Designing a minibinder against a Ranunculaceae MADS-box protein

A tyrosine on one of the target's helices, sandwiching part of the binder against a nearby β-strand, is the landmark of this site. The target is a MADS-box protein from the buttercup family, Ranunculaceae, and the binder has 63 residues. Every structure and outcome here is a computed prediction, not a laboratory measurement.

Target sequence: MGRGKIEIKRIENPTNRQVTYSKRRAGILKKAKELNVLCDAQVALIMFSTTDKLTDFVSPNTTMKKTFDMYQQASGTNLWNSHYEKMQEALKKQKETNRKLRKEIGQRVGGEDLSDLSFEELCGLEQHLESSVKIVAQRKFTQITTQTETSKKKIKSLEEMHNNLLHEYKDLRKNMH

Starting binder sequence: MREYAKIIESSGDLVIVVVVVKEEEPSERTRRILRELKEEILRLAEEQGEDPEEVIERIIEEE

In silico complex, binder last:
Amino acid sequence: MGRGKIEIKRIENPTNRQVTYSKRRAGILKKAKELNVLCDAQVALIMFSTTDKLTDFVSPNTTMKKTFDMYQQASGTNLWNSHYEKMQEALKKQKETNRKLRKEIGQRVGGEDLSDLSFEELCGLEQHLESSVKIVAQRKFTQITTQTETSKKKIKSLEEMHNNLLHEYKDLRKNMH
Amino acid sequence: MREYAKIIESSGDLVIVVVVVKEEEPSERTRRILRELKEEILRLAEEQGEDPEEVIERIIEEE
């Protein structure tokens, strides 16, 4: 089977995903060690993720650096070149997204670059702005209502305390004759 | 003359780099173990929800 499409299913249970990763990592390490022992090959392995620990393995008769240097020298390629290019492309994509977002913000807040929009795009922007105003208004109303309810409860509590103190004061005055 | 294999799996949060350096023609056992290793790396990427198409270099095998 050549390179075919593989259905990507994310394991949704975080604990089960963690256990599955550990099993696969152990299996990968086992195969790397088998290559070293059974096939008399020099092996270097690095595995890592942003959320997990670094895992490495290198054949005992060499070092990680030596093995990588031998591969790069013989193959004429840089092991990290493809990864570096992917990182540069991701950065470029992120910068373009940032630029687009800043332009959209300017259109929505300051009325900038509106001449670049078609009639349909302008209609869509108008509808979006109307929806945004409704959301802000509702949030503002909710804050006012919450503040009013809190104040009402505090007033009731203070009135109750005042009444209790007034009763105590009246009792004290009767007893002081 | 020399056979080298590079297996790099990179998608989002997962990076795997495997380098195998061999001076001689690969035996059938060596080819089988390399294929099994590649399959396990592909399964790891799939199970973690990573895109396996980004990085799996061909296991270098001279004809």

The landmark is target Tyr71. At the outset, the binder's second strand pairs with the target strand from Gln42 to Phe48, while the binder's helix runs along the target helix bearing Arg24, Ile28, Lys31 and Leu35. All changes are to the binder. Each variant is built on, and compared with, the working design, meaning the best one so far.

1. With p.Lys22Leu/p.Leu37Trp/p.Glu47Gln/p.Glu53Trp in place, the binder is predicted to bind far worse. It cannot be placed reliably on the target, so only the old contacts are known. Binder Leu37 rests against target Ile28 and Lys31, and binder Glu47 forms a salt bridge with target Arg24. Tryptophan may crowd the first spot, and glutamine removes the charge from the second. Binder positions 22 and 53 have no lasting contact to lose.

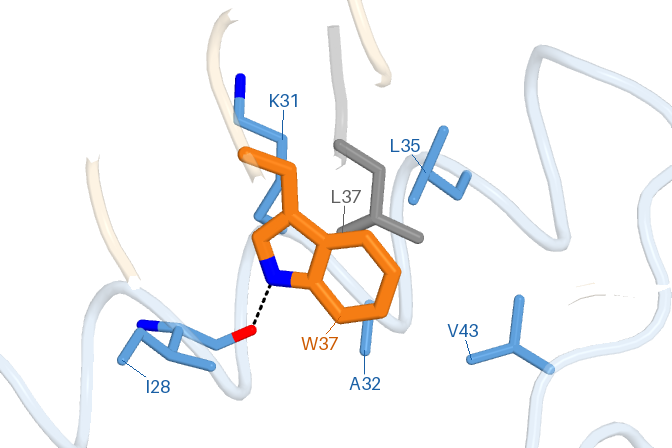
p.Leu37Trp beside target Ile28, Lys31 and Leu35, with the old side chain gray, the new one orange and target residues blue. Here and below, any dashes link polar atoms that lie close in one sampled model; the description keeps to bonds found in a majority of the models.

2. According to the prediction, p.Glu36Leu/p.Leu37Phe binds worse than the working design. Again, no dependable placement emerges. Leucine cannot reproduce the salt bridge from binder Glu36 to target Lys31, and a rigid phenyl ring may fit poorly against target Ile28. Either could be responsible.

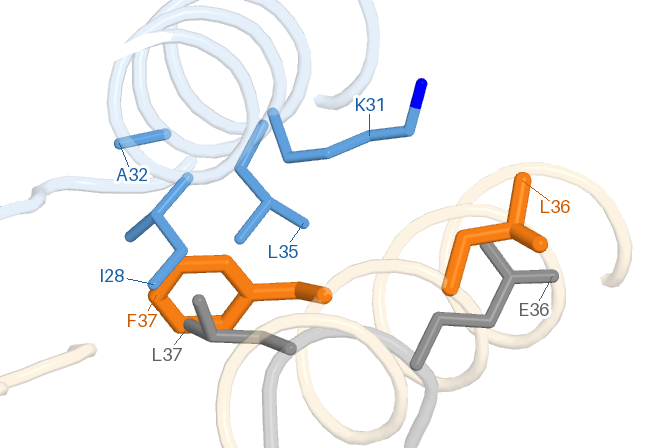
p.Leu37Phe and p.Glu36Leu near target Ile28, Lys31 and Leu35.

3. For p.Ser10Asp/p.Ile16Gly/p.Lys22Arg, predicted affinity is lower. The binder's position becomes uncertain. Of the three original residues, only Ile16 has a steady target partner, Met47. Glycine removes that side chain and favors β-structure much less, so it may loosen the pairing strand.

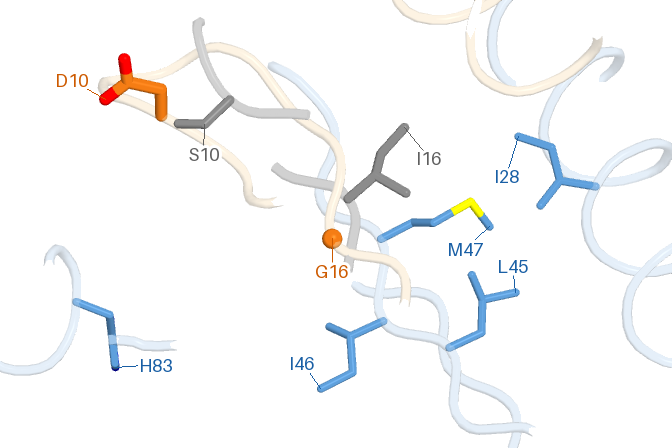
p.Ile16Gly and p.Ser10Asp with target Leu45, Ile46, Met47 and His83.

4. Incorporating p.Ser10Lys/p.Ile33Glu is expected to reduce affinity. The modelled complex is too uncertain to read. Binder Ser10 has no regular contact, but Ile33 lies against target Leu35. A carboxylate there would face a hydrocarbon surface and sit near target Glu34, both plausible costs.

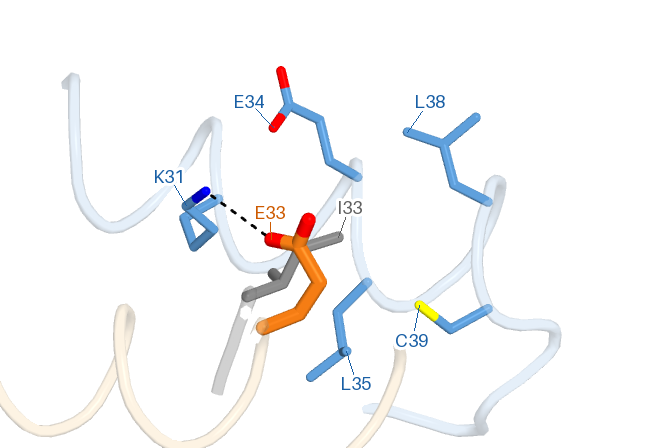
p.Ile33Glu among target Lys31, Glu34, Leu35 and Leu38.

5. Binding under p.Val19Ile/p.Ile41Thr/p.Leu44Ala/p.Val55Thr is predicted to be impaired. No clear docking remains. In the working design, binder Val19 nestles among target Thr67, Phe68, Tyr71 and Leu79. Binder Ile41 and Leu44 both cover target Ile28, with Leu44 also reaching Tyr21 and Arg24. Shrinking both helix residues probably strips away hydrophobic cover, though the changes cannot be separated.

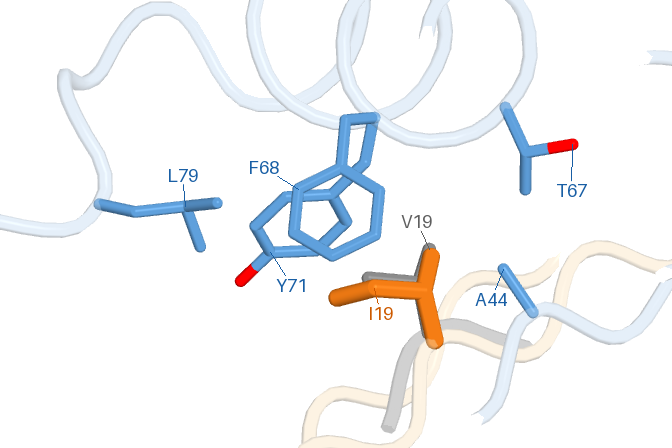
p.Val19Ile amid target Thr67, Phe68, Tyr71 and Leu79.

6. Introducing p.Val21Ile/p.Arg58Glu raises the binder's predicted affinity. Binder Ile21 keeps the backbone hydrogen bond to target Gln42, and its extra carbon reaches target Met70. Neither residue at binder position 58 holds a steady contact here, while binder Glu9 newly meets target Lys86. Extended hydrophobic packing is a likely contributor. Both changes enter the working design.

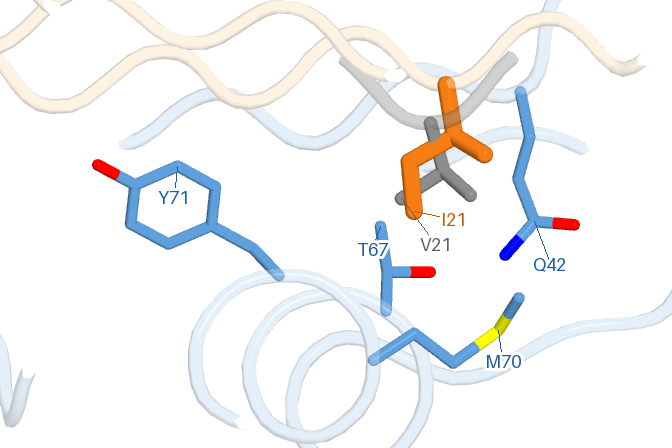
p.Val21Ile with target Gln42, Thr67, Met70 and Tyr71.

7. With p.Val17Trp/p.Val19Tyr in place, the binder is expected to bind about as well as before. Both backbone pairings survive. Binder Trp17 spreads beyond target Phe68 to Ala44, Ile46, Tyr71 and Leu79, but Tyr19 gives up target Phe68 and binder Leu-facing Ile7 loses target Leu79. The rings seem to redistribute packing rather than improve it, and neither is kept.

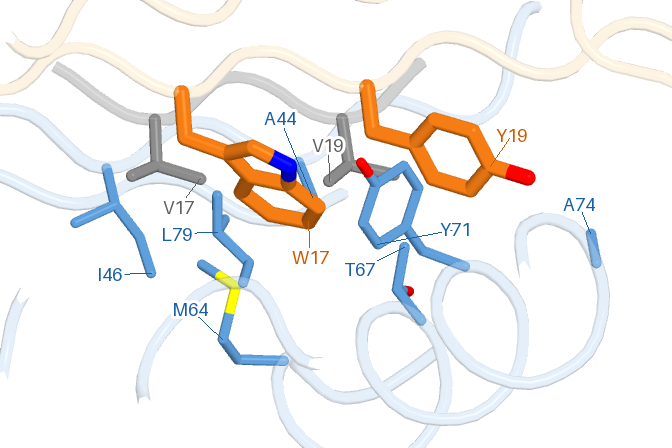
p.Val19Tyr and p.Val17Trp near target Ala44, Ile46, Thr67, Tyr71 and Leu79.

8. The prediction has p.Ile7Tyr/p.Leu44Gln/p.Glu47Met binding far worse than the working design. Binder Tyr7 leaves target Leu79 and only grazes Ser82 and His83. Binder Gln44 retains target Arg24 but loses Tyr21 and Ile28. Binder Met47 still lies against target Thr20 and Arg24, without the salt bridge. Hydrophobic and electrostatic losses probably combine.

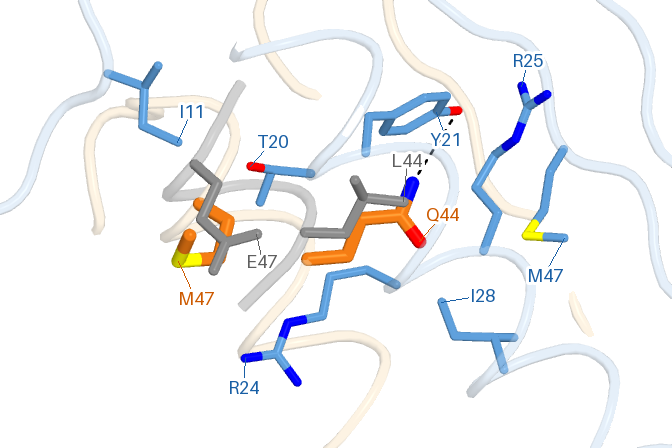
p.Glu47Met and p.Leu44Gln with target Thr20, Tyr21, Arg24 and Ile28.

9. For p.Ile7Leu/p.Leu14Pro/p.Val15Met/p.Glu46Ile, computed affinity is higher. Binder Leu7 adds target Tyr71 to its Leu79 contact. Binder Pro14 settles against target Tyr21 and Ser49, which leucine only brushes, and may stiffen its loop. Binder Met15 stays paired with target Phe48, while binder Ile46 moves from target Ile6 to Ile8 and Lys9. Closer nonpolar fits could explain the gain, but no single change can be credited. All four are carried forward.

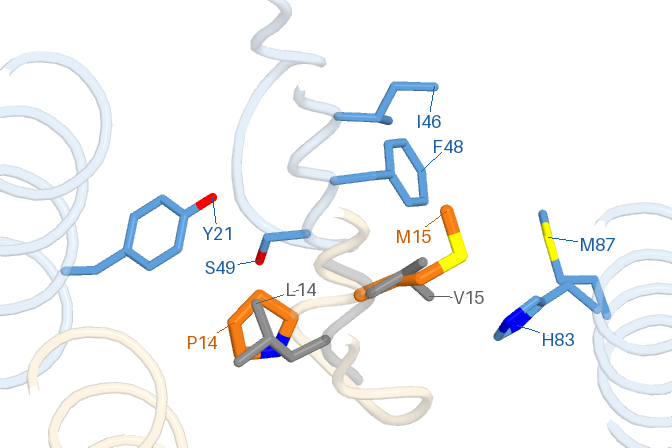
p.Val15Met and p.Leu14Pro beside target Tyr21, Phe48, Ser49 and His83.

10. Incorporating p.Ile16Val/p.Val17Ile/p.Glu62Ile is predicted to boost affinity. Binder Val16 preserves the contact with target Met47. Binder Ile17 keeps its backbone bond to target Ile46 and extends from Phe68 to Trp80. Binder Ile62 meets target Ala74, where glutamate has no steady partner. These branched side chains plausibly bury more surface while preserving the strand pairing, and all three join the working design.

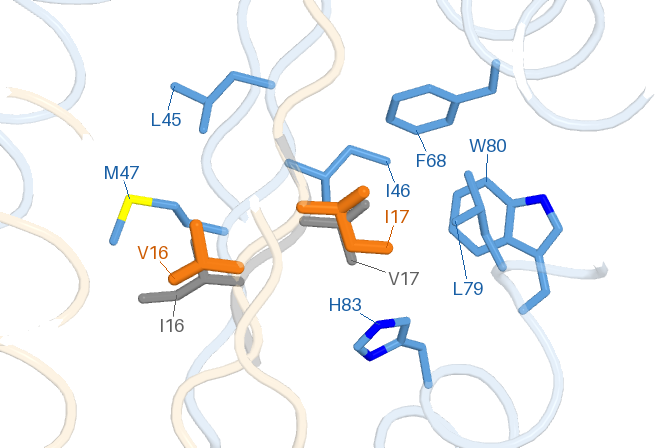
p.Val17Ile and p.Ile16Val with target Ile46, Met47, Phe68 and Trp80.

11. Modelled binding under p.Lys22Leu/p.Ile60Val is improved. The changed residues offer little explanation: binder Val60 touches target Tyr71, Ala74 and Ser75 just as isoleucine does, and Leu22 loses the lysine's hydrogen bond to the target Cys39 backbone. Elsewhere, binder Val20 gains target Leu35 and binder Glu47 gains packing against Arg24, though hydrogen bonds to target Thr50 and Tyr71 disappear. Both changes are kept, which suggests that Leu22 is not the culprit in variant 1.

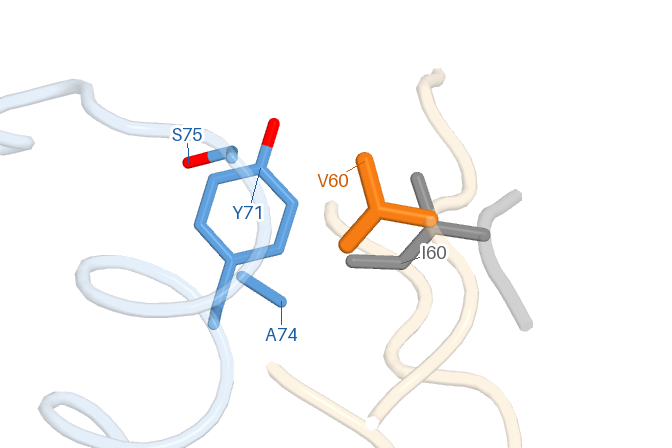
p.Ile60Val against target Tyr71, Ala74 and Ser75.

12. Introducing p.Ile17Trp/p.Ile21Leu sharply lowers predicted affinity. Both residues keep their partners, with binder Trp17 adding target His83 and Leu21 adding target Thr67. However, binder Val20, Arg29 and Ile33 lose packing against target Leu35, Cys39 and Lys31, respectively. The altered shapes may disturb the neighboring fit. Trp17 is tolerated in variant 7, so any cost it carries probably depends on its surroundings.

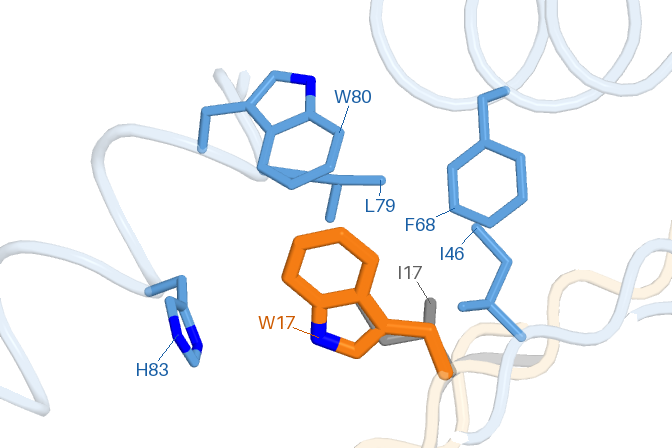
p.Ile17Trp among target Ile46, Phe68, Trp80 and His83.

13. With p.Gln48Ser/p.Gly49Gln in place, predicted binding stays about the same. Binder Gln48 lies against target Arg17 and hydrogen-bonds to its backbone, whereas serine hardly reaches it. Binder position 49 only skims target Arg10 in either form. The Arg17 contact therefore looks dispensable, and the working design is unchanged.

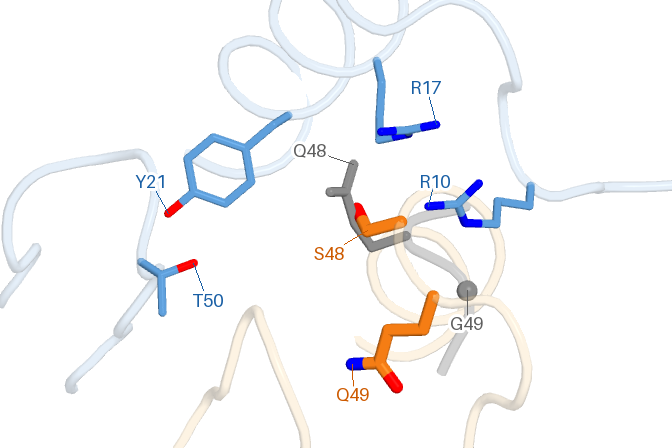
p.Gln48Ser and p.Gly49Gln near target Arg10, Arg17 and Tyr21.

14. According to the prediction, p.Tyr4Trp/p.Glu9Arg/p.Val16Ile/p.Ile46Glu binds far worse. Binder positions 4 and 9 have little or no target contact before or after, and Ile16 still meets target Met47. The clearest difference is at binder position 46, where glutamate keeps target Ile8 but loses Lys9 and the backbone hydrogen bond to Arg10. Isoleucine may hold this target loop better, consistent with variant 9.

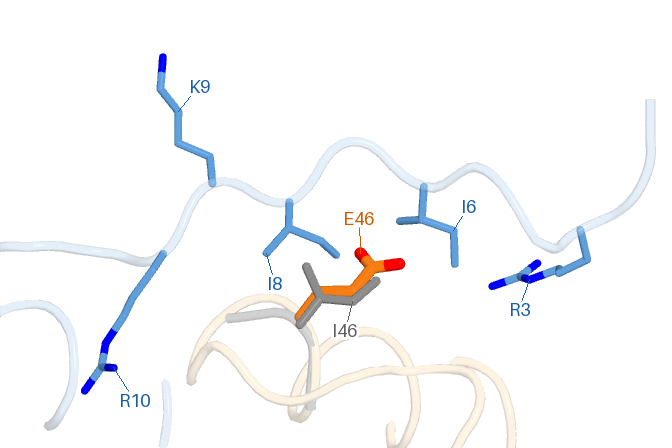
p.Ile46Glu beside target Ile8, Lys9 and Arg10.

15. For p.Leu37Tyr/p.Glu47Gly, expected affinity is much lower. The binder shifts on the target. Its Tyr37 leaves target Ile28, keeps Lys31, and reaches Glu34, Leu35 and Leu38, hydrogen-bonding to Glu34. Binder Gly47 forfeits the salt bridge to target Arg24, the packing against Ile11 and Thr20, and the backbone bond to Ile11. The tyrosine's new contacts apparently cannot offset these losses.

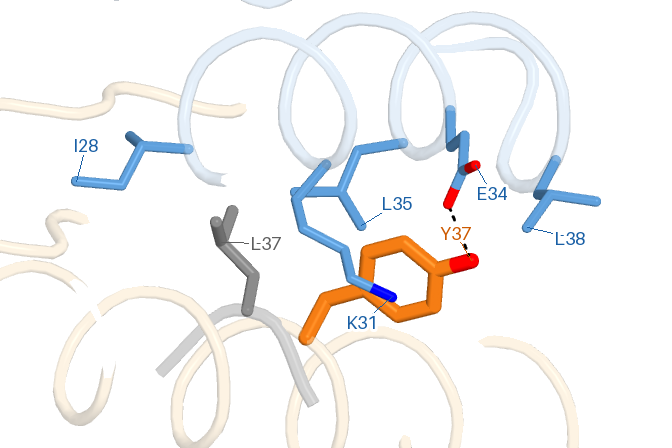
p.Leu37Tyr with target Ile28, Lys31, Glu34, Leu35 and Leu38.

16. Incorporating p.Asp13Pro/p.Glu23Asp/p.Ile46Lys/p.Glu54Asn is predicted to reduce affinity greatly. Binder Pro13 touches target Thr50 as aspartate does, and positions 23 and 54 remain without steady partners. Binder Lys46 loses target Ile8 and the Arg10 backbone bond, keeping only glancing contact with Lys9 and Arg10. Repulsion from these basic residues may add to the lost packing.

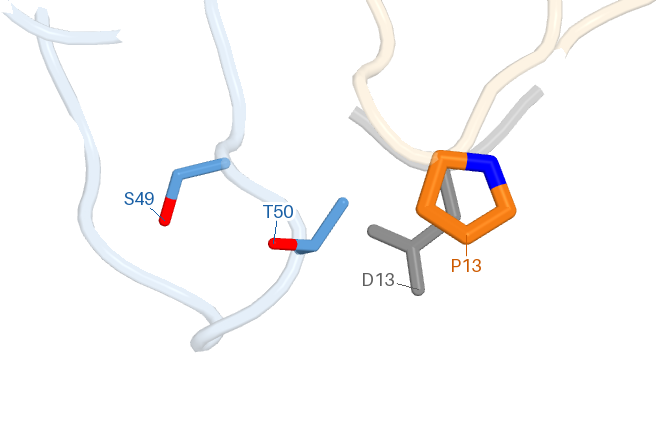
p.Asp13Pro next to target Ser49 and Thr50.

17. Computed binding under p.Gly12Asn/p.Val16Asp is severely impaired. Binder position 12 gives up only a faint contact with target Lys86. Binder Asp16 loses valine's hold on target Met47, and binder Met15 and Val20 also lose packing, against target Phe48 and against Leu35 and Val43. Aspartate is charged and a poor strand former, so it plausibly unsettles the paired strand.

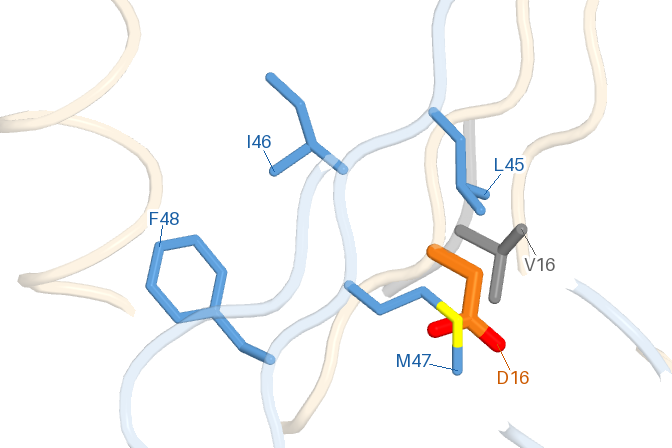
p.Val16Asp with target Leu45, Ile46, Met47 and Phe48.

18. Introducing p.Leu7Ile/p.Val19Gln/p.Leu34His/p.Glu40Asp lowers predicted affinity by a large margin. Binder Ile7 loses target Tyr71 and Leu79. Binder Gln19 keeps its backbone bond to target Ala44 but no longer packs against Thr67, Phe68 or Tyr71. Binder His34 still meets target Leu35, while the shorter Asp40 loses the salt bridge to target Arg24. Backbone pairing seems unable to compensate for missing side-chain contacts.

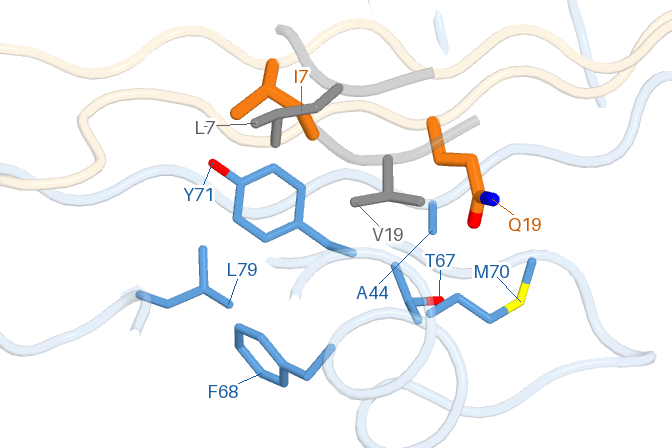
p.Val19Gln and p.Leu7Ile near target Thr67, Phe68, Tyr71 and Leu79.

19. With p.Val18Phe/p.Glu36Asp in place, the binder is predicted to bind much as before. Binder Phe18 fills space against target Ala32, Leu35, Val43 and Leu45, where valine makes only marginal contact, but binder Val20 loses target Leu35. Binder Asp36 keeps the salt bridge to target Lys31. The ring may partly take over a neighbor's role, and the variant is not adopted.

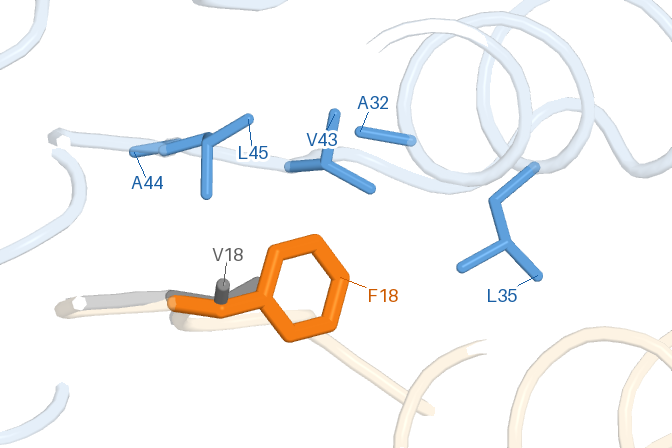
p.Val18Phe among target Ala32, Leu35, Val43 and Leu45.

The best design overall is variant 11, which includes the changes from variants 6, 9 and 10. It is predicted to bind far better than the starting binder, with a confidently modelled interface.

Final binder sequence: MREYAKLIESSGDPMVIVVVILEEEPSERTRRILRELKEEILRLAIEQGEDPEEVIEEIVEIE

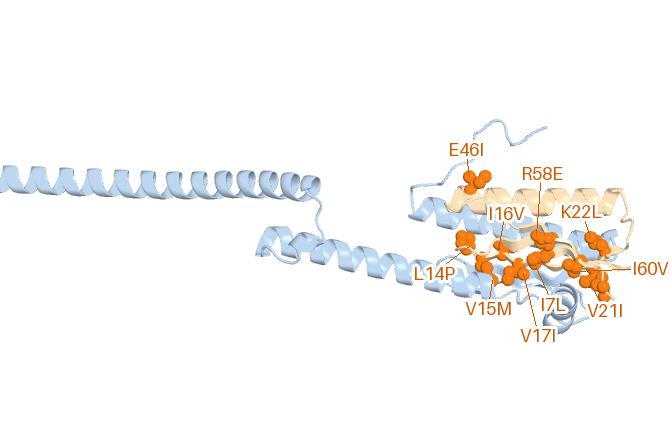
The whole final complex, with the target pale blue, the binder pale orange and side chains that differ from the start shown as orange spheres.

The predictions favor a binder that pairs with the target strand and surrounds it with well-fitted hydrophobic side chains. Binder Met15, Ile17, Val19 and Ile21 make backbone bonds to target Phe48, Ile46, Ala44 and Gln42. The last three also pack into the surface formed by target Phe68, Met70, Tyr71 and Trp80, while binder Leu7 and Val60 help enclose Tyr71. Binder position 16 suits a branched nonpolar residue against target Met47, and proline fits at position 14.

On the binder helix, the predictions favor aliphatic residues at positions 33, 37, 41 and 44, covering target Leu35, Ile28 and Tyr21, and isoleucine at position 46 beside target Ile8 and Lys9. They favor acids opposite the target's basic residues: glutamates at 40 and 47 for Arg24, and either glutamate or aspartate at 36 for Lys31.

Since the changes come in groups, the features to avoid are inferences. They are glycine or polar residues at binder positions 16 and 19, aromatic rings at 37, small or polar residues at 44, charge at 33 or 46, and loss of the acid at 47. Larger rings on the pairing strand add contacts, but no variant carrying them improves predicted binding.